# Side-chain swaps in a minibinder against a Chryseotalea sanaruensis protein

The starting design was a 93-residue helical minibinder that had no reliably modelled position on its target, the T9SS C-terminal target domain-containing protein from Chryseotalea sanaruensis. All structures and effects on binding described here were computed, not measured.

Target sequence: MTNARSLQITPDCDQFNVKVTVDQNNKVVLEVTGLKGKQLLHLVGNKGFAKQNISEEELNNLGKGSYVLIVIDQKGSENFCQKHVDFTIN

Starting binder sequence: NEFKRKKDEFINIFFSLIAKIKETEDKKKKKKLIKKLEKKIKEAEEFLEERKDTGADRLLRKYLLAFINAFAYLLKREGGNYKFKWKFYRKNQ

Modelled complex:
Amino acid sequence: MTNARSLQITPDCDQFNVKVTVDQNNKVVLEVTGLKGKQLLHLVGNKGFAKQNISEEELNNLGKGSYVLIVIDQKGSENFCQKHVDFTIN
Amino acid sequence: NEFKRKKDEFINIFFSLIAKIKETEDKKKKKKLIKKLEKKIKEAEEFLEERKDTGADRLLRKYLLAFINAFAYLLKREGGNYKFKWKFYRKNQ
């Protein structure tokens, strides 16, 4: 079954991958591979939280909740890739 | 730049509406907010369709398009039903 979320904005995004894990101390570990340009982070949570241009430091200060992180690789003026990653802080 | 201002306006509205949707528990109020976000996403797509791609605006256009895609996805998770107009992913069957 094809996932509609896999829509690509540019054709060279196949190597851009994002993994988010939350450790036992509620630290958010963001692993990005295939990043070629500027990393941009945007976050939406389930308790009315939404913030553009969140930092990795801010990711480690989140309250309890469910979140979707939008990770963008901005590769110059013509191209960028994006992935959406779900995670929960318990 | 007028394009940048409109892009920022759409994105700010997207974030505001999704935050309200996520914190709303009443099903009728939530459904109304979902419809409002659906309409705003459609308006953003129409904005992109009505304007010619120029070199100066190309990155801004792709940035807005990425957010349209992201918020259509988030909206679907909240029970919305936005149909994408983007057909570039169907170039080969």
């Amino acid at each position: 079954m094809t996932n509609a979320r896999s829509l690509q904005i540019t054709p060279d995004c196949d190597q851009f991958n994002v993994k988010v894990t939350v450790d036992q101390n509620n630290k958010v570990v963001l692993e990005v591979t295939g990043l070629k340009g500027k990393q941009l982070l945007h976050l939406v949570g389930n308790k009315g939280f939404a913030k553009q241009n969140i930092s990795e430091e801010e990711l480690n200060n989140l309250g309890k909740g469910s979140y979707v992180l939008i990770v963008i690789d901005q590769k110059g003026s013509e191209n960028f890739c994006q992935k959406h990653v779900d995670f929960t802080i318990n | 730049n007028e394009f940048k201002r409109k892009k920022d306006e759409f994105i700010n509205i997207f974030f505001s509406l999704i935050a309200k949707i996520k914190e709303t528990e009443d099903k009728k109020k939530k459904k109304k907010l979902i419809k409002k976000l659906e309409k705003k996403i459609k308006e953003a797509e129409e904005f992109l369709e009505e304007r010619k791609d120029t070199g100066a605006d190309r990155l801004l256009r792709k940035y807005l398009l990425a957010f349209i895609n992201a918020f259509a996805y988030l909206l679907k998770r909240e029970g919305g039903n936005y149909k994408f107009k983007w057909k570039f992913y169907r170039k080969n069957q």

Each variant carried one binder swap and was compared with the current lead, initially the starting design.

## E23D

The E23D variant was predicted to bind about as strongly as the starting design. The swap shortened an acidic side chain in helix 1. Neither design could be placed reliably on the target, so there were no contacts to compare, and the lead stayed the same.

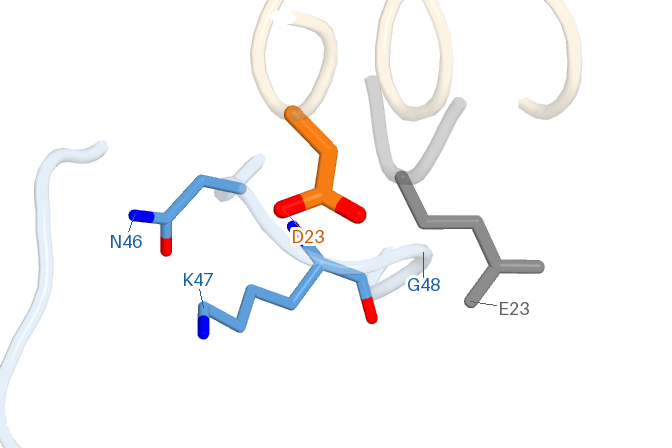
E23D near target N46, K47 and G48, with the old side chain in gray, the new one in orange and target residues in blue. These views use one predicted model apiece and draw its polar contacts as dashes; the text goes by what most predictions agree on, which may be fewer bonds.

## E23A

For E23A, the computed binding call was essentially unchanged. Alanine removed the charge and most of the side chain, yet the binder's placement remained uncertain. The starting design was kept.

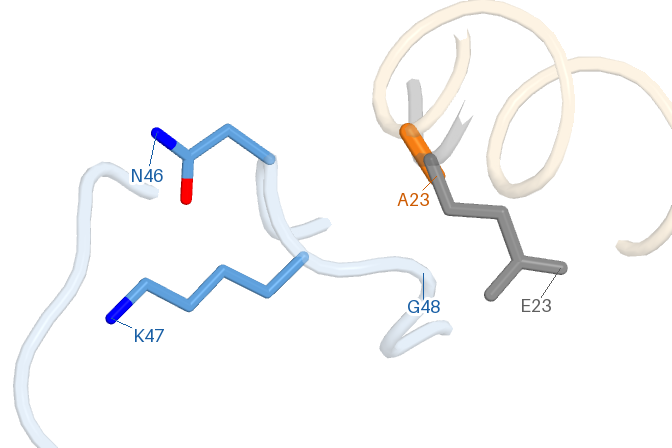
E23A near target N46, K47 and G48.

## F67T

F67T appeared to help predicted binding greatly. With threonine replacing phenylalanine in helix 3, the binder took up a defined pose, in which T67 just grazed target H42. So light a contact suggested that the gain came mainly from removing a bulky ring that had kept the helix from settling. This variant became the current lead.

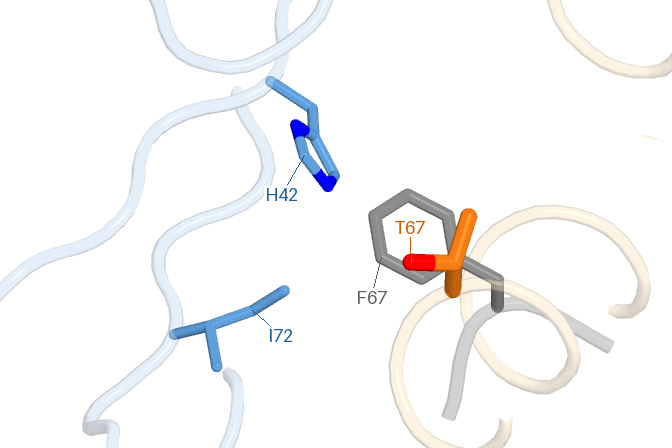
F67T with target H42 and I72.

## A66V

Modelled binding under A66V was severely impaired. In helix 3, A66 had rested against target I72 and F80, with a backbone hydrogen bond to Q82. Valine kept these and also pressed against Q82.

Elsewhere, binder Y63 switched its hydrogen bond from target Q52 to H42, binder N12 bonded to Q52, binder L59 reached target F80, and binder F88 left target N79. The branched side chain may have been too large for this close approach, disturbing its neighbors. The swap was dropped.

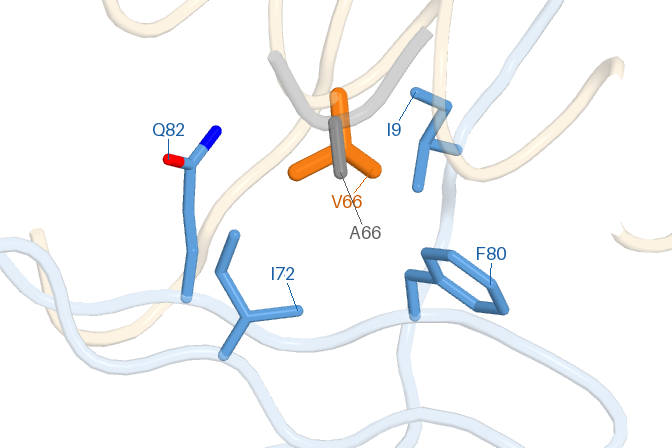
A66V with target I9, I72, F80 and Q82.

## K22M

The K22M variant was expected to bind more strongly than the current lead. In helix 1, lysine had lain against target V44 and N46. Methionine retained both and added G45, although binder F88 lost contact with target N79. A flexible, uncharged chain plausibly suited the nonpolar valine and exposed glycine backbone better. K22M joined F67T in the lead.

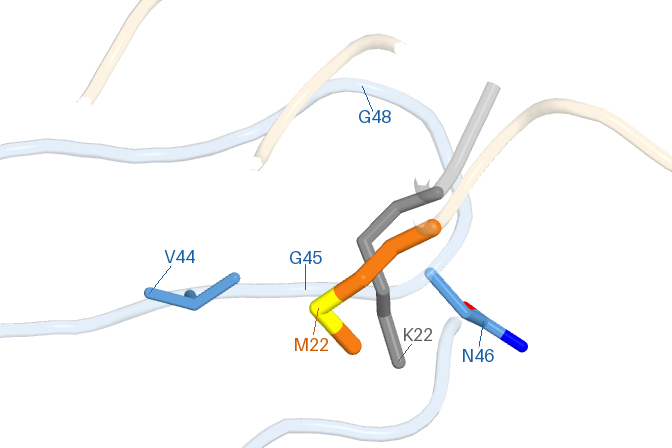
K22M with target V44, G45, N46 and G48.

## Y73D

The computed call for Y73D was much weaker binding. In helix 3, Y73 had leaned on target H84; with aspartate, the binder no longer had a dependable pose. A short, charged group probably could not replace the broad surface that the ring offered the histidine. Tyrosine was retained.

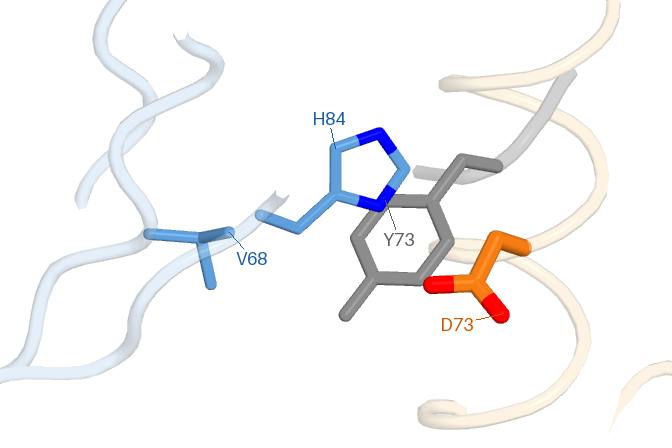
Y73D with target V68 and H84.

## A66V with K22M present

Applied to the lead that now carried M22, A66V seemed to hurt predicted binding badly. Valine preserved alanine's contacts with target I72 and F80 and added packing and a backbone hydrogen bond to Q82. However, binder T67 lost the hydrogen bond it made to target H42 in this lead. As before, extra contact at position 66 accompanied disruption nearby, consistent with crowding. Alanine stayed.

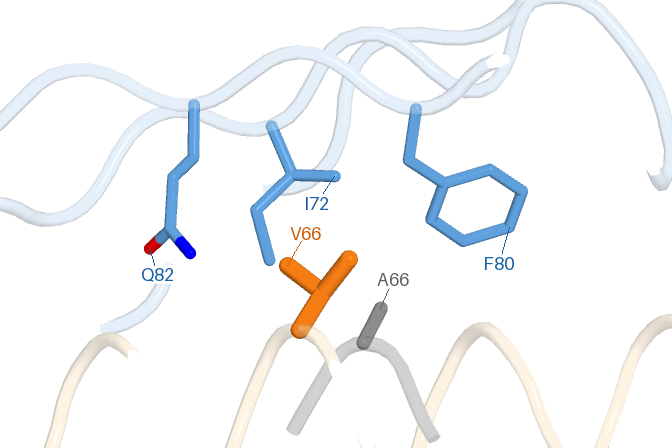
A66V with target I72, F80 and Q82.

## K87L

Predicted binding under K87L was improved. Neither lysine nor leucine made lasting contact with the target from this position in the binder's C-terminal loop. The gains lay elsewhere: binder F88 met target N79, binder Y89 met target Q82, and binder A70 formed a backbone hydrogen bond to Q82. Leucine may have helped indirectly by changing how the loop lay. It was carried forward with F67T and K22M.

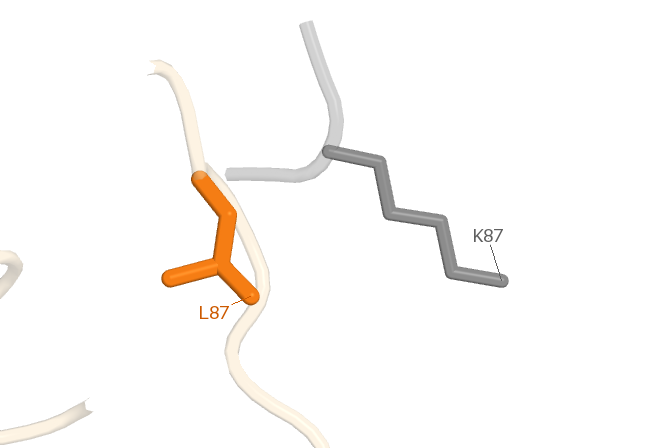
K87L, with the old binder laid onto the new pose and no target residue close enough to be drawn.

## Y89L

The Y89L variant was predicted to bind less strongly than the current lead. From the same loop, Y89 had covered target Q82 and H84, whereas leucine only brushed target Q8. The pose shifted, binder A70 lost its backbone hydrogen bond to Q82, and binder Q93 lost both its hydrogen bond and its packing with H84. The flat aromatic ring seemed to steady the loop in a way leucine could not, and it was kept.

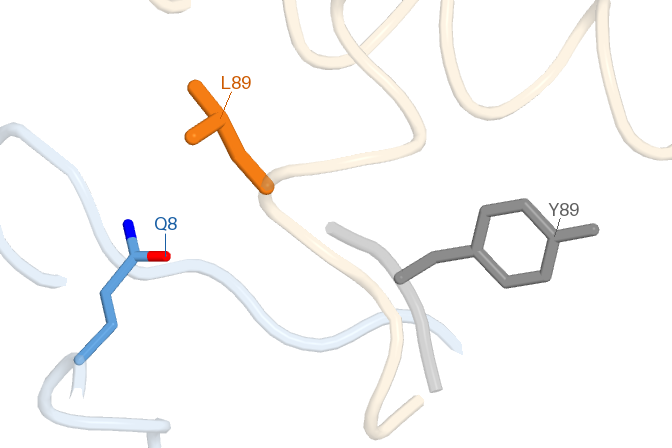
Y89L with target Q8, the old binder laid onto the new pose.

## L74D

For L74D, the modelled outcome was a large loss of binding. In helix 3, L74 had nestled against target V68 and I70, and aspartate left the binder without a reliable placement. Burying a carboxylate against these hydrophobic strand residues would be costly, which likely explained the result. The lead was unchanged.

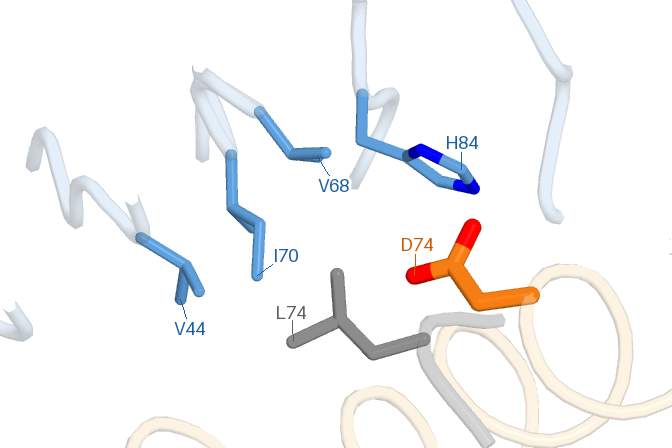
L74D with target V44, V68, I70 and H84.

## K62Q

K62Q looked roughly neutral for predicted binding. In helix 3, K62 had stretched along target loop residues S77, E78 and F80 and hydrogen-bonded to the S77 backbone. Glutamine kept only the packing with S77.

Binder A66 also lost its backbone hydrogen bond to target Q82, and binder F88 left target N79. In exchange, binder N69 gained a backbone hydrogen bond to Q82 and contact with F80, while binder Y63 settled against target Q52. These changes may have balanced out. With no clear gain, lysine remained.

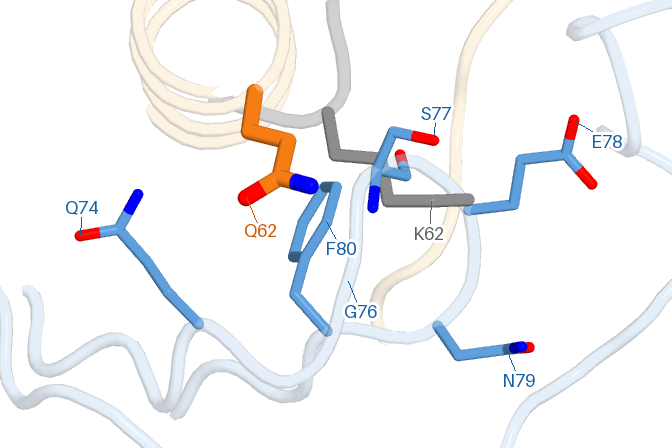
K62Q with target Q74, G76, S77, E78, N79 and F80.

## Y73D with K87L present

On the lead that now included L87, computed binding under Y73D was sharply impaired. The tyrosine's contact with target H84 was again lost, along with any well-defined pose. The loop contacts gained with K87L evidently could not compensate, and the swap was discarded.

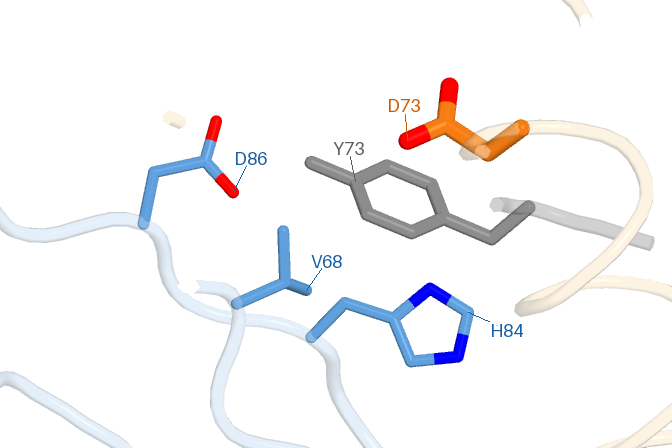
Y73D with target V68, H84 and D86.

## Y63E

The Y63E variant was expected to bind far less strongly. In helix 3, Y63 had lain across target L40 and H42 and hydrogen-bonded to Q52; glutamate made only glancing contact with target Q74. Binder I11 also parted from target Q52, binder T67 lost its bond to H42, and binder F88 left target N79. Tyrosine probably suited this mixed surface by pairing a ring for packing with a hydroxyl for hydrogen bonding. It stayed in the lead.

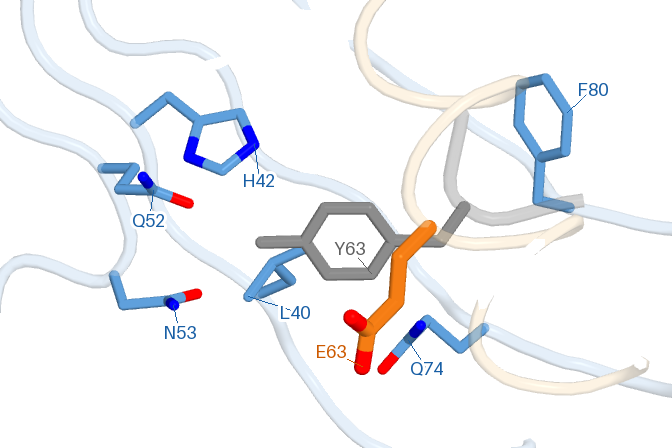
Y63E with target L40, H42, Q52, N53, Q74 and F80.

## F15I

The binding prediction for F15I was greatly weakened relative to the current lead. In helix 1, F15 had spanned target H42, V44, A50, K51 and Q52. Isoleucine no longer reached V44 or K51, and the pose moved, drawing binder M22 away from target G45 and binder E23 away from target K47 and G48.

New hydrogen bonds formed from binder D8 to target Q52 (through the backbone) and from binder Y63 to target H42, and binder L59 touched target Q74, but these did not make up the loss. The site appeared to need a ring's breadth as well as hydrophobicity, so phenylalanine remained.

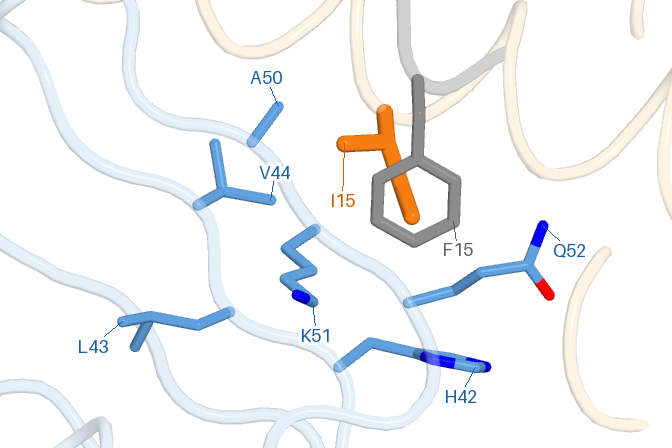
F15I with target H42, L43, V44, A50, K51 and Q52.

## E23H

E23H seemed to hurt predicted binding. Histidine touched target K47 and G48 just as glutamate had, while the distant binder Q93 lost its packing with target H84. The local contacts did not explain the decline. Glutamate may have been attracted to K47, an effect the earlier swaps here could not have revealed without a settled pose. Glutamate was kept.

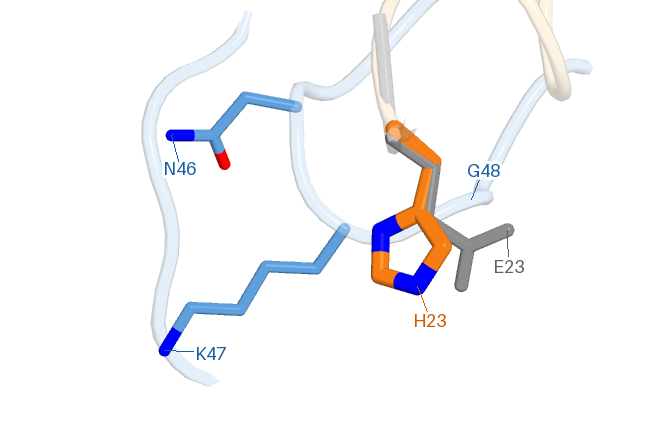
E23H with target N46, K47 and G48.

## M22H

Modelled binding under M22H was heavily impaired. Histidine maintained methionine's contacts with target V44 and N46 but replaced the packing against G45 with a hydrogen bond to its backbone. Binder Q93 also lost its hydrogen bond and packing with target H84. Since both lysine and histidine fared worse than methionine, this site seemed to prefer a pliable, nonpolar side chain. The swap was not adopted.

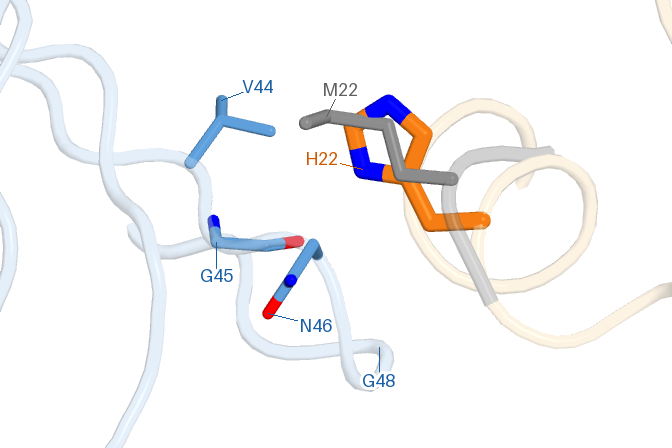
M22H with target V44, G45, N46 and G48.

## The resulting design and the target's preferences

The best design overall was K22M/F67T/K87L, which had a confidently modelled interface and was predicted to bind far better than the starting design.

Final binder sequence: NEFKRKKDEFINIFFSLIAKIMETEDKKKKKKLIKKLEKKIKEAEEFLEERKDTGADRLLRKYLLATINAFAYLLKREGGNYKFKWLFYRKNQ

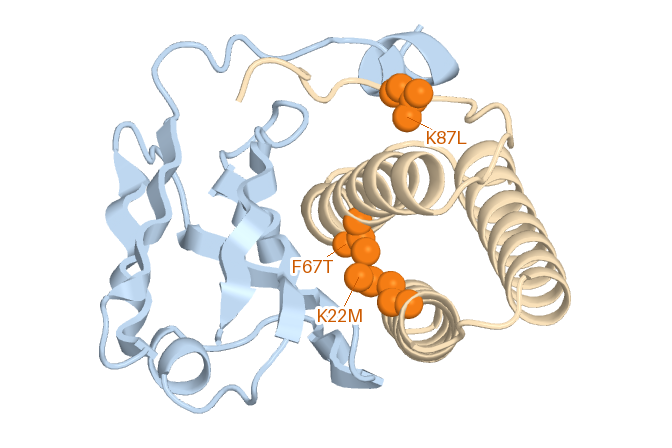
The whole final complex, with the target in pale blue, the binder in pale orange and side chains that differ from the start as orange spheres.

The predictions favored a binder that laid helices 1 and 3 across the target's strands, with aromatic and hydrophobic side chains carrying the interface. In helix 1, they favored phenylalanine at position 15 over the target patch around H42, V44 and A50, methionine at 22 beside target V44 to N46, and glutamate over histidine at 23.

In helix 3, they favored tyrosine at 63 against target L40, H42 and Q52, tyrosine at 73 against target H84, and leucine at 74 against target V68 and I70. Small residues fitted between these anchors: alanine at 66 and threonine at 67. Position 62 accepted lysine or glutamine. Binder R77 formed a salt bridge with target D86, although its contribution was untested. In the binder's loop, tyrosine was preferred at 89 and leucine, apparently indirectly, at 87.

The predictions argued against acidic residues at binder positions 63, 73 and 74, added bulk at 66 or 67, aliphatic replacements for the rings at 15 and 89, and charged or polar side chains at 22.